Designing a minibinder against Death-on-curing protein

A glutamate projects from a helix of the bacterial Death-on-curing protein, on a surface where acidic and hydrophobic side chains lie close together. That surface is our target, and the binder is a 69-residue miniprotein with two helices. All structures and binding outcomes here come from computation, not measurement.

Target sequence: MIEPEWILPSLVETIHQEQIDEHGGLAGVRDAGLLDSALARPRQLFSFGDPDLCDLAAAYAFGLARNHPFLDGNKRTAFVVCELFLVINKASLSADDETCIKTMLALASGSMTEQAYADWLRSVTRLVP

Starting binder: SKEMEREIQAAKANWKRIVGEERAKFKAVMKKEGGGEEDARLKFKFRIFNKNELVKQHAAVKAIQEKFA

Structure prediction before any mutation:
Amino acid sequence: MIEPEWILPSLVETIHQEQIDEHGGLAGVRDAGLLDSALARPRQLFSFGDPDLCDLAAAYAFGLARNHPFLDGNKRTAFVVCELFLVINKASLSADDETCIKTMLALASGSMTEQAYADWLRSVTRLVP
Amino acid sequence: SKEMEREIQAAKANWKRIVGEERAKFKAVMKKEGGGEEDARLKFKFRIFNKNELVKQHAAVKAIQEKFA
């Protein structure tokens, strides 16, 4: 695949602060190294795997939801970053809020694997002309 | 570079102002309207606005980085 537009790391922290401002919780980075690792995961998959856009979006979601780099709001931030990655790469996610919440909770708890989350994204995502 | 960082911070500040103003309007409307289906429609509209503004912010910051590359 052609190299995608990557999420700018500084915007991830901005997105996180907005999720805290809107929904509450403790602001701040719990572990900067785990944040860096989460944001590196999609680029590593691109370099050493054979991903599509949904695989890369799922890598963002998995890294942020499972590494837990922020004090609060990791799941909410993970979903927003995941959707933003798809949008800036001309893909549109079409799933209702309840389904988005349920799949993110499953990803975060471990009951849904990163690959299963990528497969779900693929089933609800369309390329935008 | 220090100039690039200043421009990026200015872009972020402007984006925060725009989103903050719209969030205040959204919260005022939510307070007046009460609950129900109108709440869901208003939350959806605000989420779309936020998504669109994040896309613009991403492009703006990337353009700044390319300017100083």
């Amino acid at each position: 695949m052609i190299e995608p537009e990557w999420i700018l790391p500084s915007l991830v922290e901005t997105i996180h602060q907005e999720q805290i401002d809107e929904h509450g919780g403790l602001a701040g980075v719990r572990d900067a190294g785990l944040l860096d690792s989460a944001l590196a995961r999609p680029r590593q998959l691109f370099s050493f795997g054979d991903p599509d856009l949904c695989d890369l979006a799922a890598a963002y979601a998995f890294g942020l939801a499972r590494n837990h780099p922020f004090l609060d709001g990791n799941k909410r931030t993970a979903f927003v970053v995941c959707e933003l990655f798809l949008v800036i790469n001309k893909a549109s996610l079409s799933a209702d809020d309840e389904t988005c919440i349920k799949t993110m909770l499953a990803l975060a708890s471990g009951s849904m694997t990163e690959q299963a989350y990528a497969d779900w994204l693929r089933s609800v995502t369309r390329l935008v002309p | 570079s220090k100039e690039m960082e200043r421009e990026i911070q200015a872009a972020k500040a402007n984006w925060k102002r725009i989103v903050g103003e719209e969030r205040a309007k959204f919260k005022a409307v939510m307070k007046k309207e009460g609950g129900g289906e109108e709440d869901a429609r208003l939350k959806f509209k605000f989420r779309i606005f936020n998504k669109n503004e994040l896309v613009k912010q991403h492009a703006a910051v990337k353009a700044i980085q390319e300017k100083f590359a």

The glutamate is the target's E18. Mutations are always in the binder, and each variant is built on and compared with the baseline, the best design so far. The first baseline is the starting binder, which cannot be placed reliably on the target.

Variant 1. What happens with R23E in helix 1, plus R47V and L54D in helix 2? Prediction: binding is reduced. Neither design has a dependable placement, so contacts cannot tell us which mutation matters.

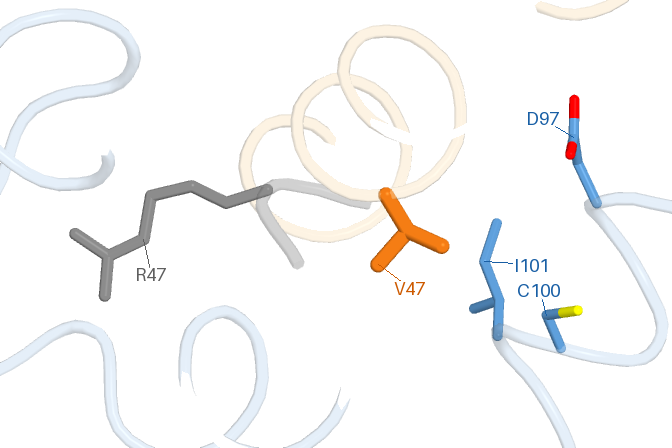
R47V near target D97, C100 and I101, with the old binder overlaid on the new pose; close-ups show the old side chain gray, the new one orange and target residues blue. Each close-up shows one of several predicted models, with close polar atoms joined by dashes; the text follows the consensus of the predictions, so the two can differ.

Variant 2. How about L54F alone? Prediction: the larger, aromatic side chain reduces predicted binding. The binder's position remains uncertain, but the result suggests that being hydrophobic is not enough here.

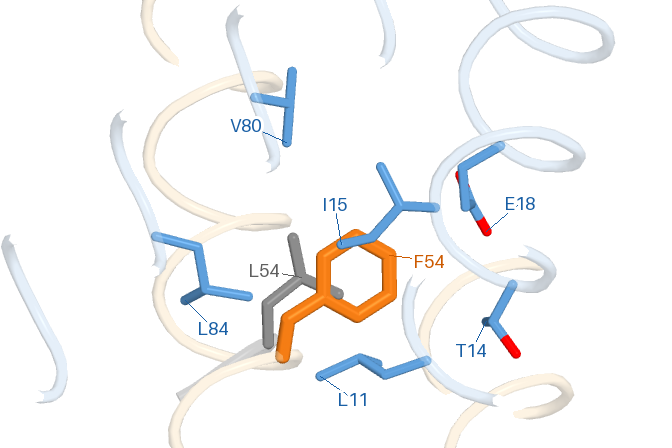
L54F among target L11, T14, I15, E18, V80 and L84.

Variant 3. What does V55E do, one residue along? Prediction: computed binding is reduced. A charge may be unwelcome in place of this small hydrophobic residue, though there is no trustworthy interface to check.

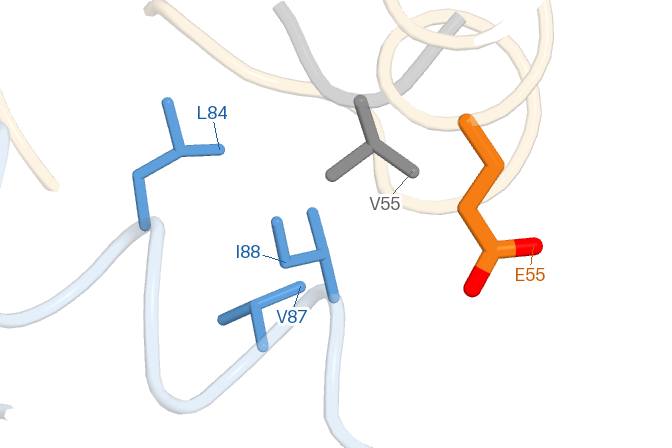
V55E beside target L84, V87 and I88.

Variant 4. What if F46Y adds a hydroxyl to a ring on helix 2? Prediction: binding is essentially unchanged. The binder still has no settled position, and the mutation is not kept.

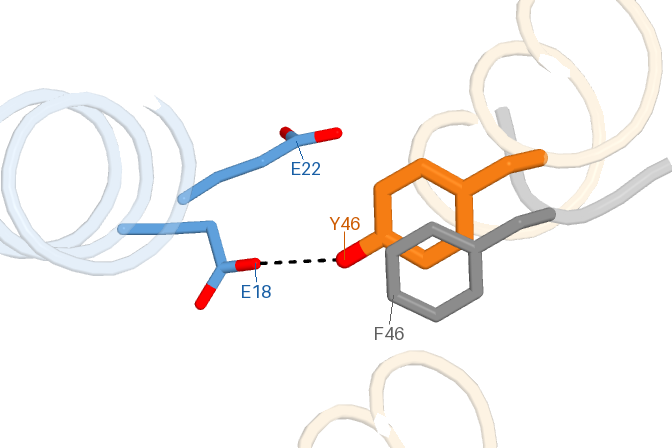
F46Y with target E18 and E22.

Variant 5. How do F46L, Q57S and K62E act together along helix 2? Prediction: they reduce modelled binding. Two side chains shrink and one reverses charge, but no reliable contacts separate their effects.

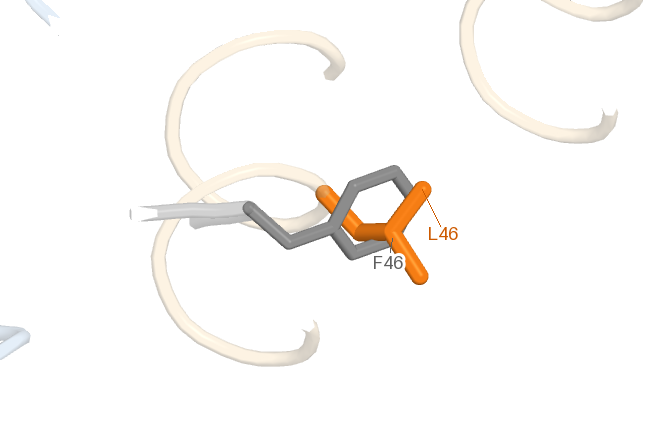
F46L, with the old binder overlaid on the new pose and no target residue near enough to draw.

Variant 6. What follows from a single charge reversal, R47E? Prediction: binding is reduced relative to the start. Repulsion from the acidic target is plausible, although the complex remains too uncertain to show it.

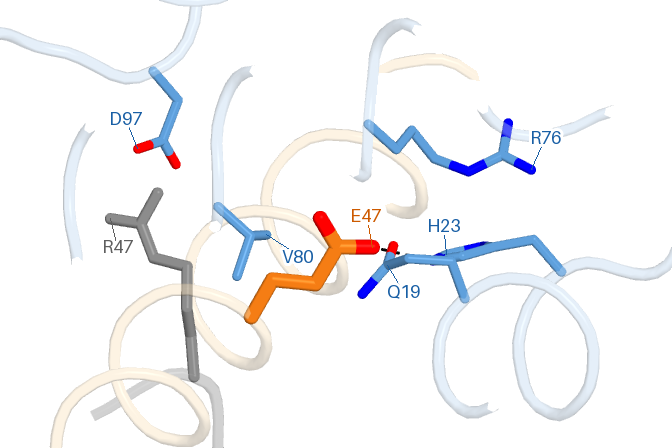
R47E with target Q19, H23, R76, V80 and D97.

Variant 7. And N50Y, in the middle of helix 2? Prediction: binding is greatly improved, and this becomes the baseline. The binder now has a well-defined placement, with Y50 hydrogen-bonding to target E18 and Q19 and resting against E18 and V80. Tyrosine reaches farther than asparagine and combines a broad ring with a polar tip, which probably helps this particular sequence settle onto the site.

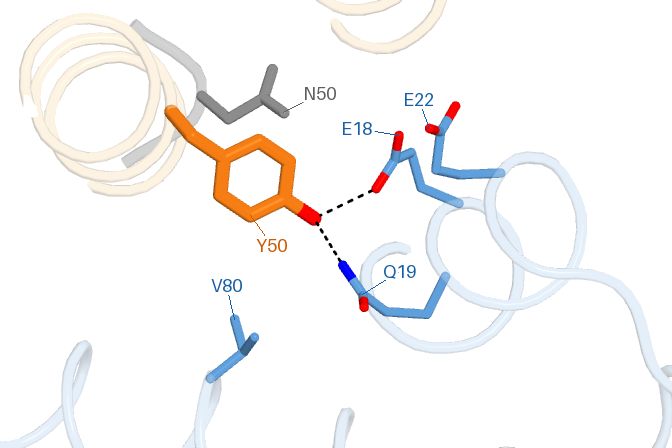
N50Y with target E18, Q19, E22 and V80.

Variant 8. Does R23K, a swap of basic residues in helix 1, make a difference? Prediction: binding is about unchanged, so R23 stays. Both side chains form salt bridges with target E18 and E22 and lie against E22, suggesting that either positive charge will serve.

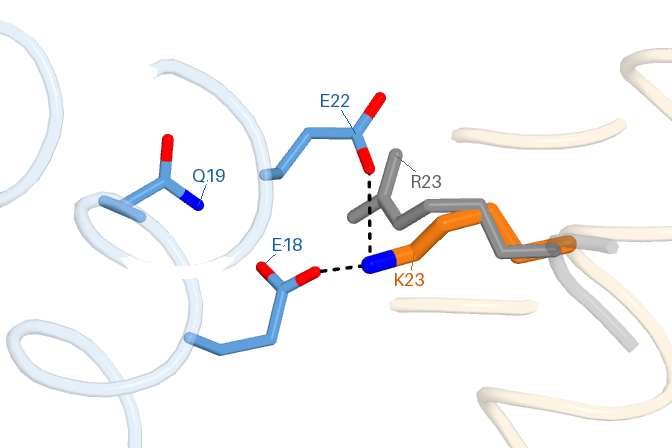
R23K beside target E18, Q19 and E22.

Variant 9. What if R23K comes with K12I in helix 1 and R47I in helix 2? Prediction: computed binding is sharply reduced, and the placement becomes uncertain again. In the baseline, K12 pairs with target E13, while R47 forms salt bridges with target E83 and D97 and hydrogen-bonds to the A95 backbone. Since R23K alone is tolerated, suspicion falls on the other two mutations, without singling out either.

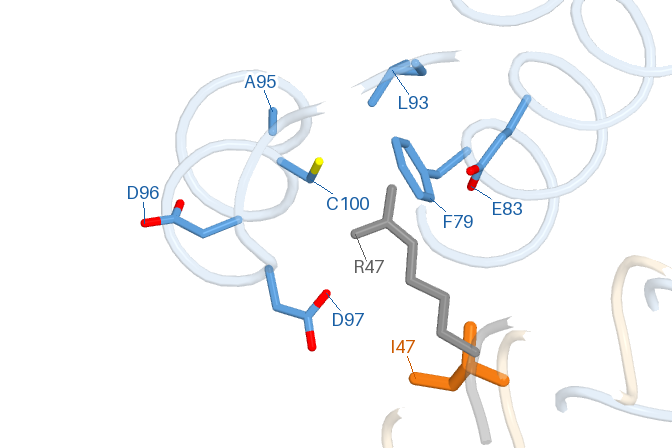
R47I with target F79, E83, L93, A95 and D97.

Variant 10. What comes of W15N in helix 1? Prediction: binding is reduced. Tryptophan covers target T14 and E18, whereas asparagine only grazes T14. Binder K12 also loses its packing with T14, and Y50 its hydrogen bond to target Q19, so the large ring seems to support neighboring contacts too.

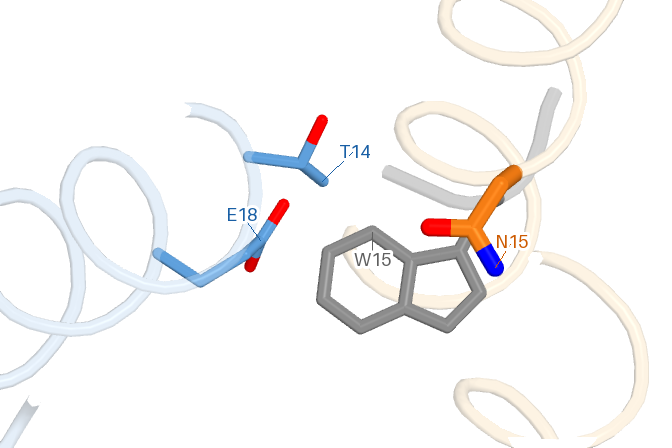
W15N beside target T14 and E18.

Variant 11. Where do K16S in helix 1 and L54M and Q65T in helix 2 take us? Prediction: modelled binding is greatly reduced, with no dependable placement left. Beforehand, K16 forms a salt bridge with target D21, L54 nestles against target I15 and L84, and Q65 just brushes target L8. Losing the charge pair or disturbing the leucine's fit could each contribute.

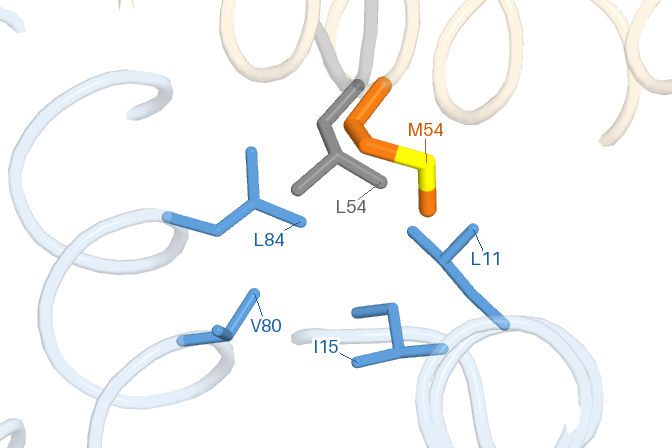
L54M among target L11, I15, V80 and L84.

Variant 12. What should we expect of K51V, next to the binder's tyrosine? Prediction: binding is greatly improved, and V51 joins Y50 in the baseline. Lysine touches target E83 and V87; valine keeps both and adds L84. Nearby, binder K43, F44 and R47 gain packing with target D97, S94 and F79, respectively. A compact nonpolar residue probably lets helix 2 sit more snugly on this largely hydrophobic patch.

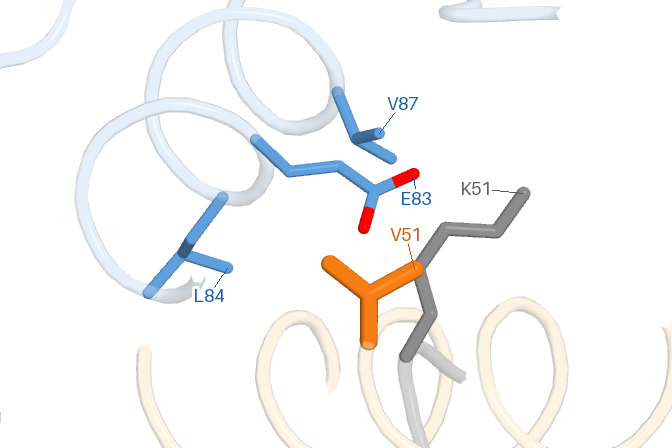
K51V beside target E83, L84 and V87.

Variant 13. Does V29A, late in helix 1, matter? Prediction: it leaves computed binding practically unchanged and is not kept. Neither residue makes lasting contact with the target, which likely explains the indifference.

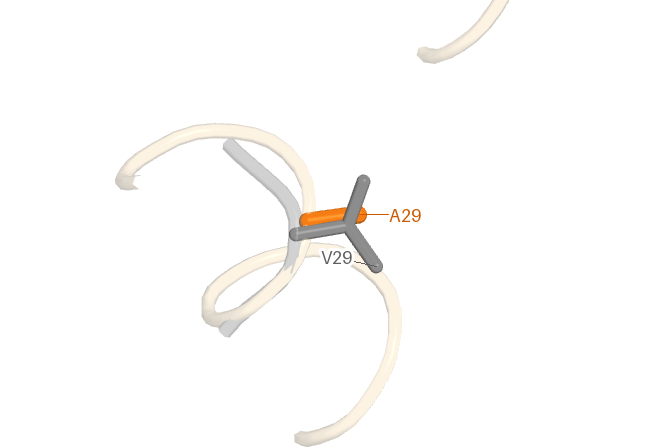
V29A, with no target residue close enough to draw.

Variant 14. What about E33S in the loop, with V55A and Q57L in helix 2? Prediction: binding is improved, and all three enter the baseline. Position 33 has no steady contact before or after. V55 lies against target V87 and I88, whereas alanine only skims them and L84. Position 57 still meets target L11, now with a better chemical match. Elsewhere, gains include a hydrogen bond from binder K12 to target T14, while binder H58 loses packing with target E5. No single mutation can take the credit.

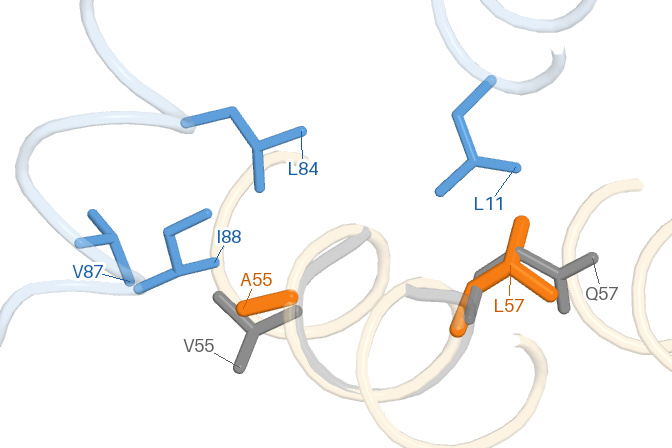
V55A and Q57L with target L11, L84, V87 and I88.

Variant 15. How do Y50I, K62R and Q65M fare, all on helix 2? Prediction: binding is roughly unchanged, and the baseline stands. Isoleucine gives up all of the tyrosine's steady contacts, R62 preserves the salt bridge to target E5, and M65 settles against target L8, which glutamine hardly reaches. Binder K16 also gains a salt bridge to target E18. Such gains may offset the loss, or this baseline may depend less on Y50.

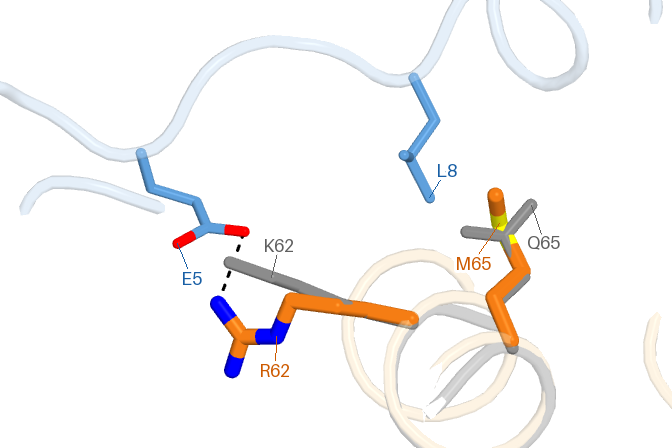
K62R and Q65M with target E5 and L8.

Variant 16. What is the effect of K12E in helix 1, with F44L and N52E in helix 2? Prediction: modelled binding is about unchanged, and none is kept. Like lysine, E12 touches and hydrogen-bonds to target T14. L44 retains little of the phenylalanine's contact with target S94 and A95, and E52 loses a faint touch on target V87. These positions appear fairly forgiving.

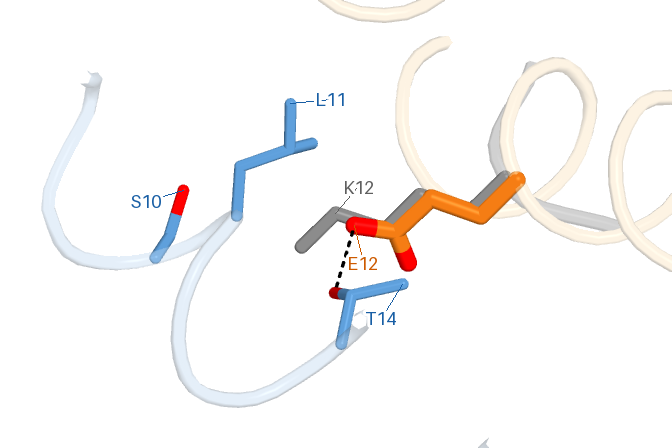
K12E near target S10, L11 and T14.

Variant 17. What does V61M do, late in helix 2? Prediction: binding is effectively unchanged, so V61 remains. Methionine keeps the contact with target L8 and adds L11, but binder K16 and F44 lose packing with target E18 and A95, respectively. The changes may simply cancel.

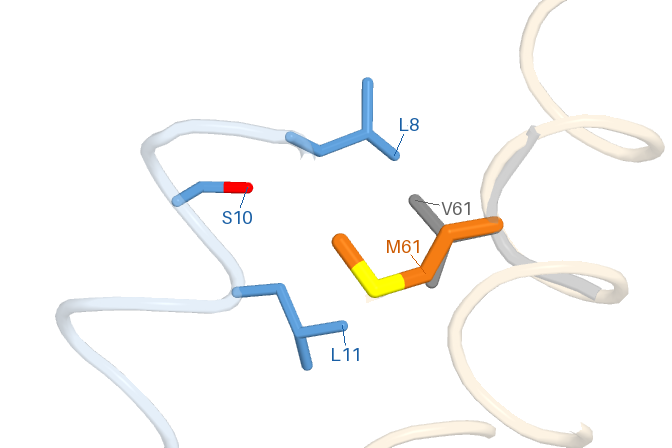
V61M beside target L8, S10 and L11.

Variant 18. And K12R, on its own in helix 1? Prediction: computed binding is nearly unchanged, and K12 stays. Arginine retains the hydrogen bond to target T14 but not the packing. Together with the variant carrying K12E, this suggests that several long polar residues fit here.

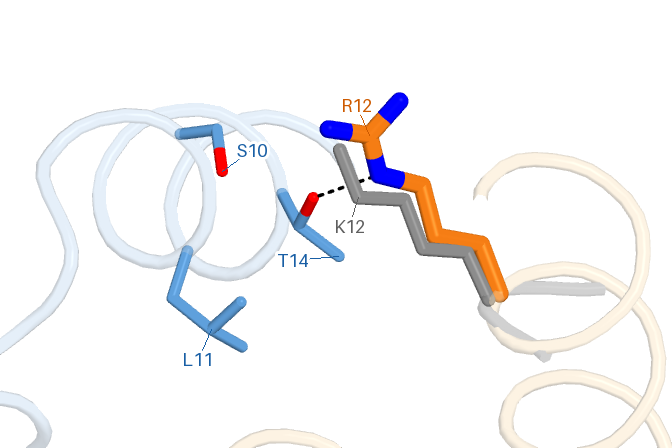
K12R near target S10, L11 and T14.

The best design overall is variant 14, which carries E33S, N50Y, K51V, V55A and Q57L. Its predicted binding is greatly improved over the start, and its interface is modelled with confidence.

Final binder: SKEMEREIQAAKANWKRIVGEERAKFKAVMKKSGGGEEDARLKFKFRIFYVNELAKLHAAVKAIQEKFA

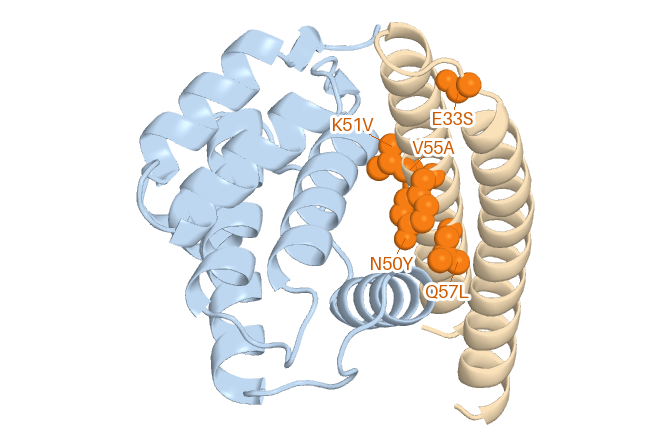
The final complex, with the target pale blue, the binder pale orange and side chains that differ from the start as orange spheres.

So what does this target want? The predictions favor a hydrophobic stripe along binder helix 2: compact V51 against target L84 and V87, L54 against I15 and L84, and L57 against L11. Binder H58 and V61 extend it to target L8, with H58 also hydrogen-bonding to the target backbone at W6 and L8. Around target E18, they favor the binder's aromatic W15 and Y50, although the tyrosine can be replaced when other mutations accompany it.

Basic residues border this stripe in the model. Binder R47 pairs with target E83 and D97, R23 with E18 and E22, K27 with E22, K16 with D21, and K62 with E5. The predictions leave latitude at binder positions 12 and 29 and accept lysine at 23. They argue against glutamate at 47 or 55, phenylalanine at 54, a return to lysine at 51, and shrinking W15 to asparagine.